Side-chain requirements of a minibinder for a 3-dehydroquinate dehydratase

A phenylalanine on a helix of the 3-dehydroquinate dehydratase from Thermodesulfatator marked the site examined here. Around it lay a patch of leucines and valines, bordered by charged residues. A helical minibinder of 81 residues was mutated against this surface one position at a time, and each trial was made from the running best and compared with it. All complex structures were predicted, and every effect on binding was computed from those models rather than measured.

Target sequence: MICVSLVEKTRGEALQALARAESLADLIEIRLDALESPEIDLFLERANKSLLFTYRAREEGGLKESSLEERLNYLNQAAQKKAFAVDLELASGEQAISELKRACQKTKLLLSFHNFQGTPAQEELKEIARQMKEAGADLGKIVTYAREPEEALIPLSLISWARKELSFPLIAFAMGEAGCFSRVVCLLLGSPWTYAALPLGEKAAPGQLRADTLRSIFEKLKTT

Starting binder sequence: MESDDDLPSEAEFDRLLERIAAFDPRYRRLVEVFRELFREAGRAAKRSLVRAFDYLVRKAAEHPAEYRAFFDELRDFLDRQ

The two are predicted to dock like this:
Amino acid sequence: MICVSLVEKTRGEALQALARAESLADLIEIRLDALESPEIDLFLERANKSLLFTYRAREEGGLKESSLEERLNYLNQAAQKKAFAVDLELASGEQAISELKRACQKTKLLLSFHNFQGTPAQEELKEIARQMKEAGADLGKIVTYAREPEEALIPLSLISWARKELSFPLIAFAMGEAGCFSRVVCLLLGSPWTYAALPLGEKAAPGQLRADTLRSIFEKLKTT
Amino acid sequence: MESDDDLPSEAEFDRLLERIAAFDPRYRRLVEVFRELFREAGRAAKRSLVRAFDYLVRKAAEHPAEYRAFFDELRDFLDRQ
């Protein structure tokens, strides 16, 4: 699946971006931290594709300051309204995760980890994935930063390992120009989805690819 | 779209793919998948692919048991689809 991330600042711009994303995406991520006035209902009413709601914490790459309480308030609303998925950082802690998990009756709980400074050792990332599963996530997301392409092989190696050893769906790749290939290759290893930007849209993270490019790639790969 | 200085050539990437195919005939489907990926990829993805695969091919020649595992995992996943 291709997940298109929307990072528009106003509700009006985000709804226009949502409409443009419908032809390119299998899943659409609403970055609530990008919105001047965060909103759940309007996106759920207008979308024809599944929605992922994310309120990214500033310390893991969020676009504005926010309290954990505020982030949980919106993610709980999205889960109660049966959004496809909600994204919460593993670092939010057991109490926050347990609270959000209780709201996830029909909603997938995605727990996430981002390191913008580099790529930790493989065993450290494996431990993070185990903690995500133990905390009750339906799937995990581990994103690192690569200055050299070989660093991106570390998060990529987790996808098959988590599937085989943990029976746990894991999204994993590296940010940065050197890690750009990993945003495509992760799908070829069995990542549940990857993240992309709209053509002419803002990127949600360094190294994010255009959704039209990814769509074209995977349409051709289906016939190979 | 971009200057030629910013885009690796298909010929450059094809040389890396030929080396992968030489490691094991069972990598042929994987090689075709990556050829299509490269053709459709934008500038940043093309550069990233060439750099990553240049590294992998060199290491797989030097340490075949360790580094060919990456290609084996990709092949095995593609075969299950």

In the starting model, the binder's third helix surrounded that phenylalanine, target Phe181, with Ser48, Leu49 and Ala52. Its second helix laid Val33, Phe34 and Leu37 across a hydrophobic surface formed by target Val184, Val185, Leu188, Ile217 and Leu221. Its fourth helix brought Phe70 to target Leu153, and Leu74 and Phe77 to target Leu188 and Leu189.

The first trial changed binder serine 48 to phenylalanine, and computed binding went down sharply. The serine had nestled against target Cys180 and Phe181 and formed hydrogen bonds to the backbone of Ala178, Cys180 and Phe181. With phenylalanine, the binder could not be placed reliably on the target, so no new contacts could be read. A large ring with no hydroxyl was probably unable to fit so close to the target's main chain.

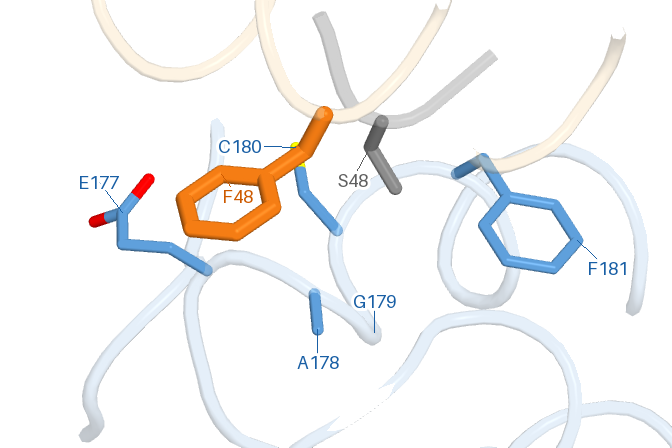
Binder serine 48 to phenylalanine beside target Ala178, Cys180 and Phe181, with the old side chain in gray, the new one in orange and target residues in blue. Each close-up shows one of several predicted models, with close polar atoms joined by dashes; the text follows the consensus of the predictions, so the two can differ.

Mutation of binder arginine 51 to lysine, in the second trial, was predicted to weaken binding. The arginine had formed a salt bridge with target Glu148 while resting against Pro149. Lysine kept the proline contact but not the bridge, and elsewhere binder Phe34 lost contact with target Leu188. A positive charge alone seemed insufficient, perhaps because lysine lacks the reach and the broad hydrogen-bonding end of arginine.

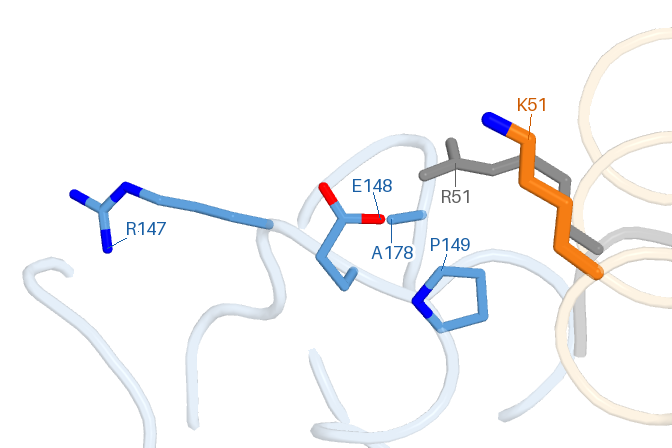
Binder arginine 51 to lysine, shown with target Arg147, Glu148, Pro149 and Ala178.

The third trial took the same arginine 51 to isoleucine, which came out behind in the prediction. Isoleucine still touched target Pro149 but could not pair with Glu148. The contact of binder Phe34 with target Leu188 disappeared again, as did the hydrogen bond from binder Ser48 to the backbone of target Phe181. Together, the two replacements suggested that covering the proline did not make up for losing the salt bridge.

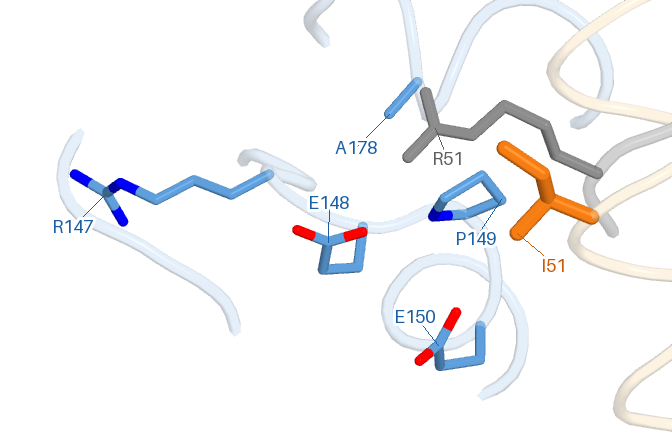
Binder arginine 51 to isoleucine, shown with target Glu148, Pro149 and Glu150.

In the fourth trial, binder alanine 52 was changed to leucine, and the modelled interaction got weaker. The alanine's methyl group had sat directly against target Phe181, whereas the leucine variant gave no dependable arrangement of the complex. Although leucine often suits an aromatic neighbour, the helix here probably lay too near the ring to accommodate anything so large.

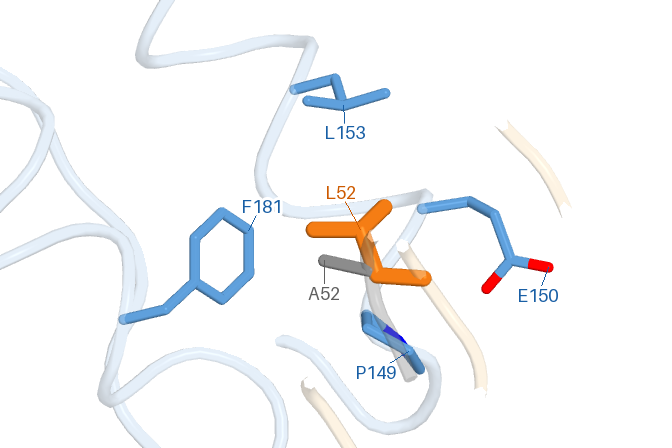
Binder alanine 52 to leucine, among target Pro149, Glu150, Leu153 and Phe181.

The fifth trial mutated binder glutamate 40 to arginine, giving a design predicted to bind more weakly. Glutamate had made a hydrogen bond to target Ser216, lain against Ile217 and Lys220, and formed a salt bridge with that lysine. Arginine preserved the hydrogen bond and the Ile217 contact but placed a positive charge near Lys220. The exchange of attraction for repulsion was the likely cause.

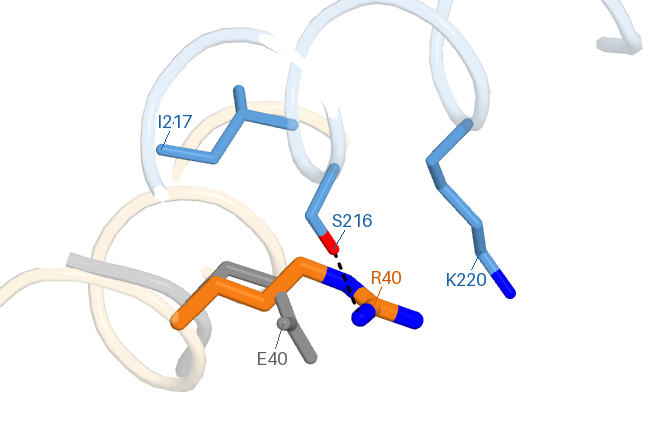
Binder glutamate 40 to arginine, next to target Ser216, Ile217 and Lys220.

With binder leucine 37 changed to methionine in the sixth trial, computed binding went down. Both side chains met target Val184 and Ile217, so the local contacts did not explain the difference. Binder Phe34, however, no longer reached target Leu188. The longer, more flexible methionine may have altered how the second helix settled on the hydrophobic patch.

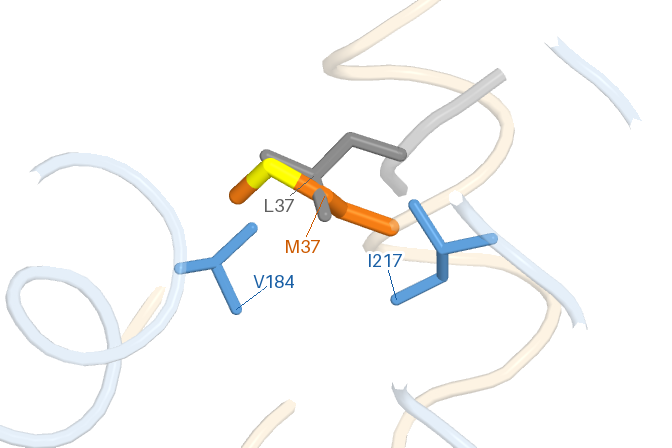
Binder leucine 37 to methionine, with target Val184 and Ile217.

The seventh trial, binder glycine 42 to lysine, was predicted to weaken binding. This loop glycine had made no consistent contact with the target. Lysine brought its charge close to target Arg210, and the contact between binder Phe34 and target Leu188 was lost. Repulsion was one plausible reason, and the loop may also have needed the backbone freedom that glycine allows. The starting design remained the running best.

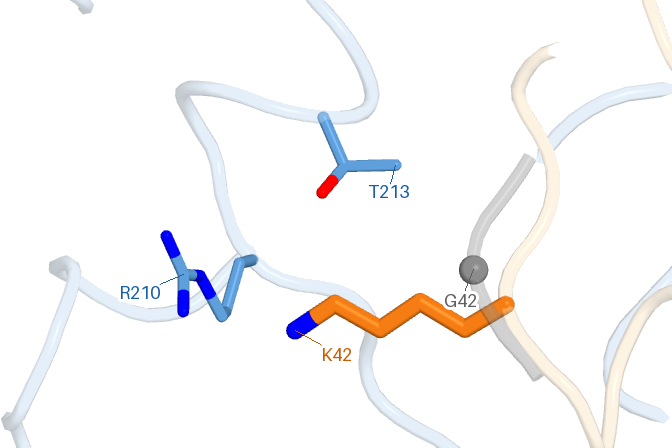
Binder glycine 42 to lysine, near target Arg210 and Thr213.

The eighth trial changed binder alanine 44 to tryptophan, and the modelled interaction got stronger. Located early in the third helix, the alanine had only grazed target Cys180, while the indole ring lay against both Cys180 and Glu177. Elsewhere, binder Phe70 gained contact with target Val185, and binder Leu37 lost contact with target Ile217. This position apparently had room for a large side chain to cover surface that alanine left open. Trp44 was carried forward in the new running best.

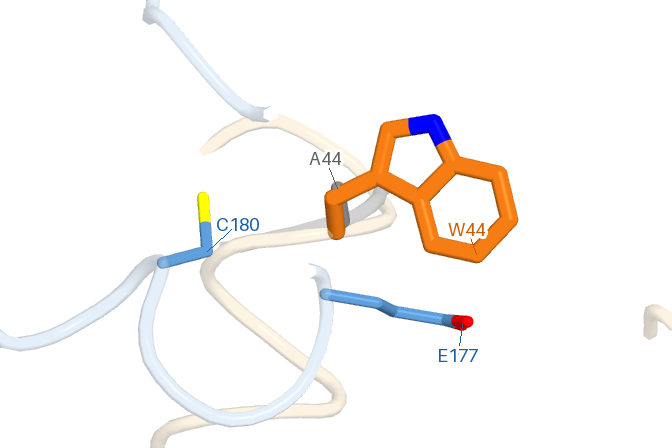
Binder alanine 44 to tryptophan, beside target Glu177 and Cys180.

In the ninth trial, mutation of binder phenylalanine 77 to asparagine left computed binding essentially unchanged. The ring had covered target Leu188, Leu189 and Gly190. Asparagine stayed against Leu189 and formed hydrogen bonds to its backbone and to target Arg163. Binder Leu37 also recovered target Ile217, while binder Phe70 parted from target Val185. The polar contacts seemed to compensate roughly for the lost hydrophobic ones, and the running best kept its phenylalanine.

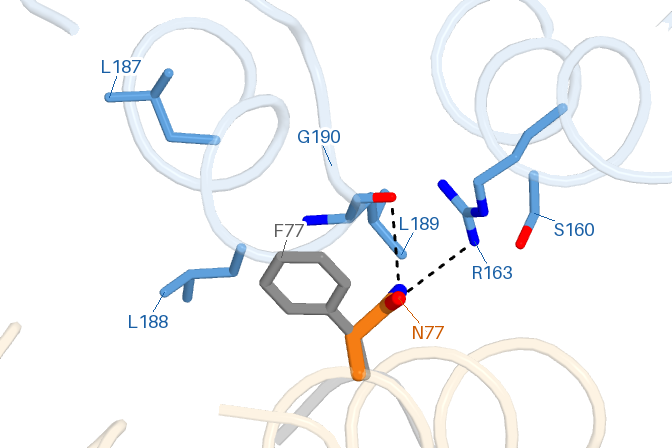
Binder phenylalanine 77 to asparagine, with target Arg163, Leu188, Leu189 and Gly190.

The tenth trial took binder glutamate 36 to phenylalanine, and the design came out far behind in the prediction. This glutamate, on the second helix, had only brushed target Lys220, Leu221 and Thr224. The ring did settle against Lys220, but binder Glu40 lost its hydrogen bond to target Ser216. Target Cys180 also lost both its contact with binder Trp44 and its backbone hydrogen bond to binder Ser48. A bulky group at this charged edge may have shifted the binder across the site.

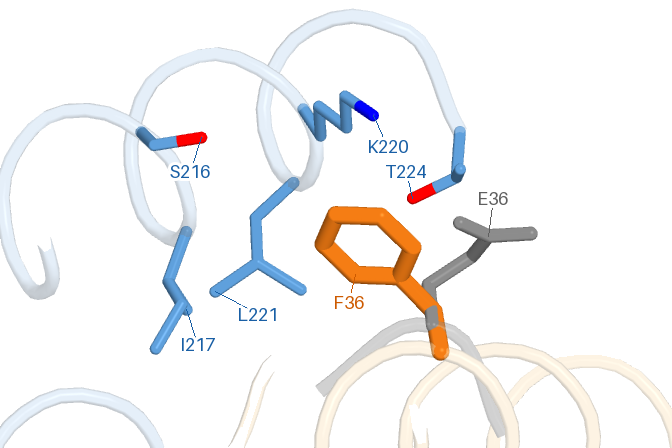
Binder glutamate 36 to phenylalanine, near target Ser216, Lys220, Leu221 and Thr224.

Mutation of binder glutamate 73 to aspartate, in the eleventh trial, was predicted to strengthen binding greatly. In the running best, this fourth-helix glutamate had touched target Ser160, made a hydrogen bond to it and formed a salt bridge with Lys164. Aspartate kept the touch and the bridge without the hydrogen bond. Further away, binder Val33 gained contact with target Leu188. Binder Ser48 came to rest against target Ala178, but gave up its contact with Cys180 and its hydrogen bonds to the backbone of both residues.

These exchanges did not readily account for so large a gain. One possibility was that a side chain shorter by one methylene group held the charge pair while letting the helices seat more comfortably. Asp73 joined Trp44 in the running best.

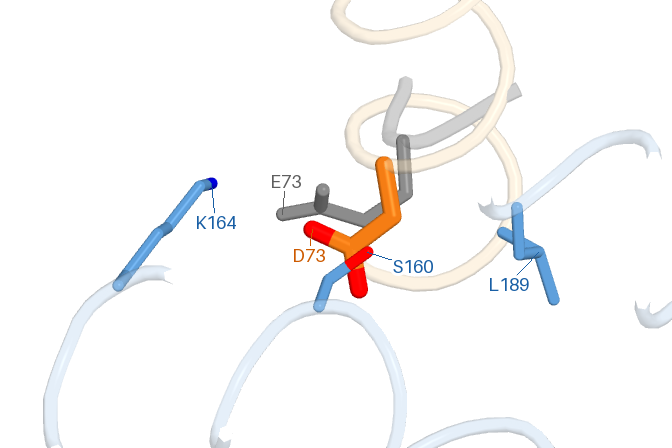
Binder glutamate 73 to aspartate, with target Ser160, Lys164 and Leu189.

The twelfth trial changed binder tyrosine 55 to phenylalanine, which came out level in the prediction. From the third helix, either ring leaned on target Glu150 and Leu153. The aromatic ring therefore appeared to supply the contact, with little contribution from the hydroxyl, and tyrosine was retained.

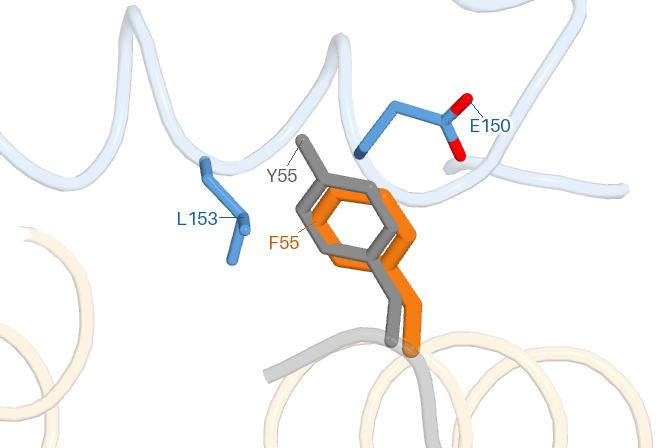
Binder tyrosine 55 to phenylalanine, beside target Glu150 and Leu153.

The thirteenth trial repeated binder glutamate 36 to phenylalanine, now alongside Asp73, and computed binding went down steeply. Glutamate in this background lay against target Lys220 and Leu221, as did the ring that replaced it. Binder Glu40 traded its close packing with target Lys220 for a salt bridge and again lost its hydrogen bond to Ser216, while binder Val33 lost target Leu188. New contacts from binder Trp44 to target Leu209 and from binder Ser48 to target Pro149 did not compensate. In both backgrounds, the ring seemed to disturb the neighbouring Glu40.

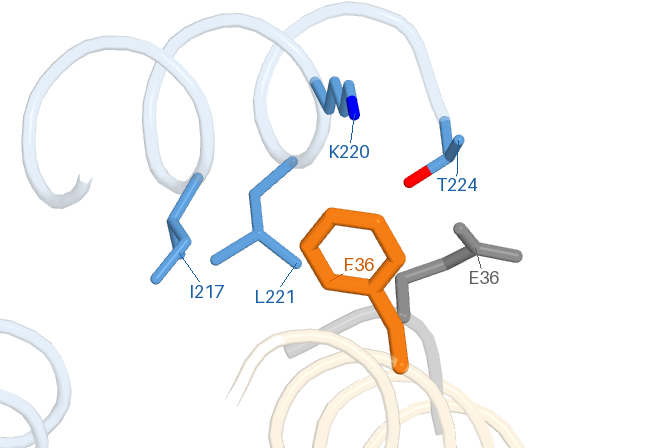
Binder glutamate 36 to phenylalanine, shown with target Ile217, Lys220, Leu221 and Thr224.

The fourteenth trial returned to binder phenylalanine 77 to asparagine, and the modelled interaction stayed about as strong. The ring had by now reached target Arg163 as well as Leu188, Leu189 and Gly190. Asparagine remained against Leu189 and this time made a hydrogen bond to the backbone of Leu188. The exposed main chain at the end of this target helix apparently offered a polar alternative to hydrophobic contact. The mutation was not kept.

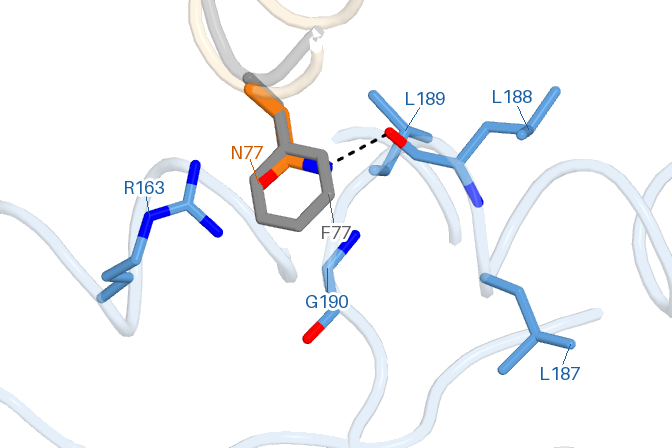
Binder phenylalanine 77 to asparagine, among target Arg163, Leu187, Leu188, Leu189 and Gly190.

Changing binder glutamate 32 to aspartate in the fifteenth trial made no appreciable difference to predicted binding. Both side chains merely skimmed target Thr224 from the second helix. Shortening so peripheral a residue without altering its charge probably left little for the target to sense, and the running best stood.

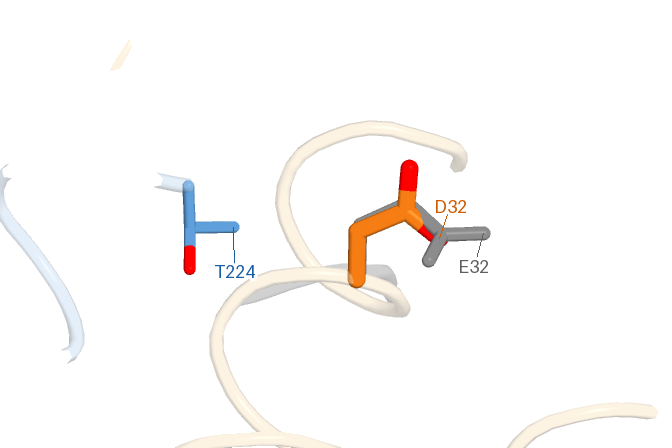
Binder glutamate 32 to aspartate, near target Thr224.

The sixteenth trial mutated binder serine 48 to valine, and the design was predicted to bind much more weakly. In the running best, serine had fitted against target Ala178 and Phe181 and retained a hydrogen bond to the Phe181 backbone. The valine variant, like the earlier phenylalanine variant, could not be positioned with confidence. Both replacements added bulk and removed the hydroxyl, so either change, or both, could have been responsible.

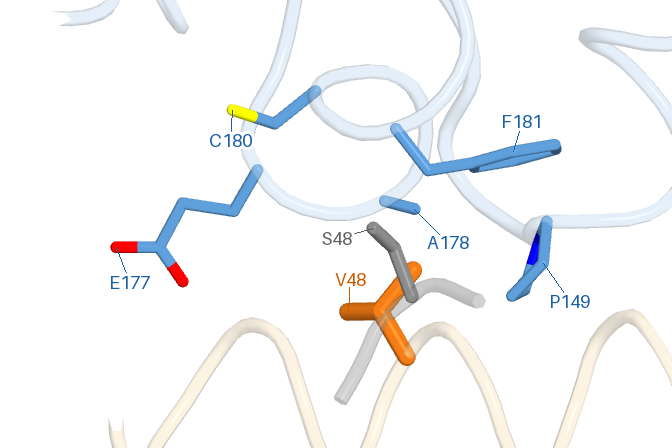
Binder serine 48 to valine, with target Pro149, Ala178, Cys180 and Phe181.

In the seventeenth trial, binder leucine 56 to isoleucine came out behind in the prediction. Both isomers touched target Leu153 from the third helix, but with isoleucine, binder Phe70 lost contact with target Leu156. Moving the branch nearer the backbone may have disturbed the fit between the binder's third and fourth helices. Leucine was kept.

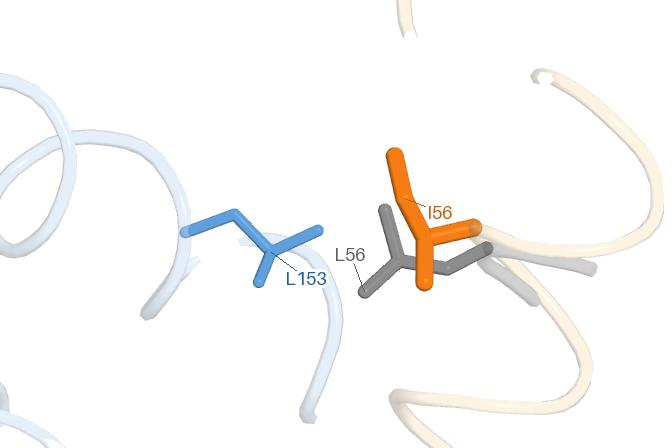
Binder leucine 56 to isoleucine, beside target Leu153.

The best design overall was thus the one from the eleventh trial, carrying alanine 44 to tryptophan and glutamate 73 to aspartate. It was predicted to bind far more tightly than the starting design, and its interface was modelled with confidence.

Final binder sequence: MESDDDLPSEAEFDRLLERIAAFDPRYRRLVEVFRELFREAGRWAKRSLVRAFDYLVRKAAEHPAEYRAFFDDLRDFLDRQ

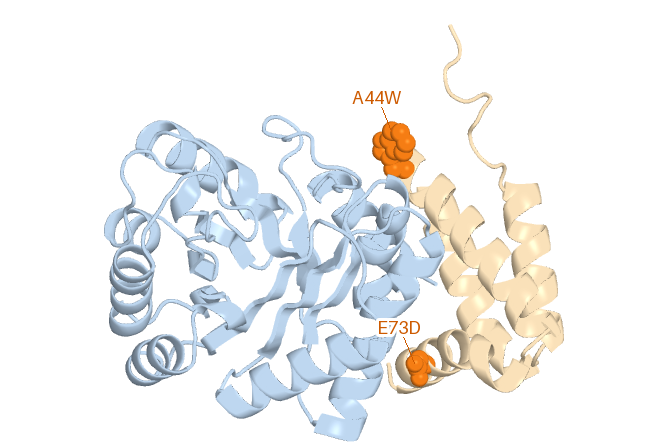
The whole final complex, with the target in pale blue, the binder in pale orange, and binder Trp44 and Asp73 as orange spheres.

Taken together, the predictions favored a binder that approached target Phe181 with small side chains, serine at position 48 for the backbone hydrogen bond and alanine at 52 against the ring. Bulk was rewarded at binder position 44, where tryptophan covered target Glu177 and Cys180. The hydrophobic surface was carried by binder Val33, Phe34, Leu37, Leu49, Leu56, Phe70 and Leu74. Of these, only positions 37 and 56 were varied, and leucine was preferred to a similar residue at both. Binder position 55 accepted tyrosine or phenylalanine, 77 accepted phenylalanine or asparagine, and 32 accepted either acid.

Around the rim, the predictions favored charges complementary to the target, with side-chain length and shape mattering too: binder arginine at 51 opposite target Glu148, aspartate at 73 opposite target Lys164, and glutamates at 36 and 40 near target Lys220. The changes to avoid in the binder were larger hydrophobic residues at 48 and 52, phenylalanine at 36, and positive charges at 40 or 42, where they faced the target's own Lys220 and Arg210.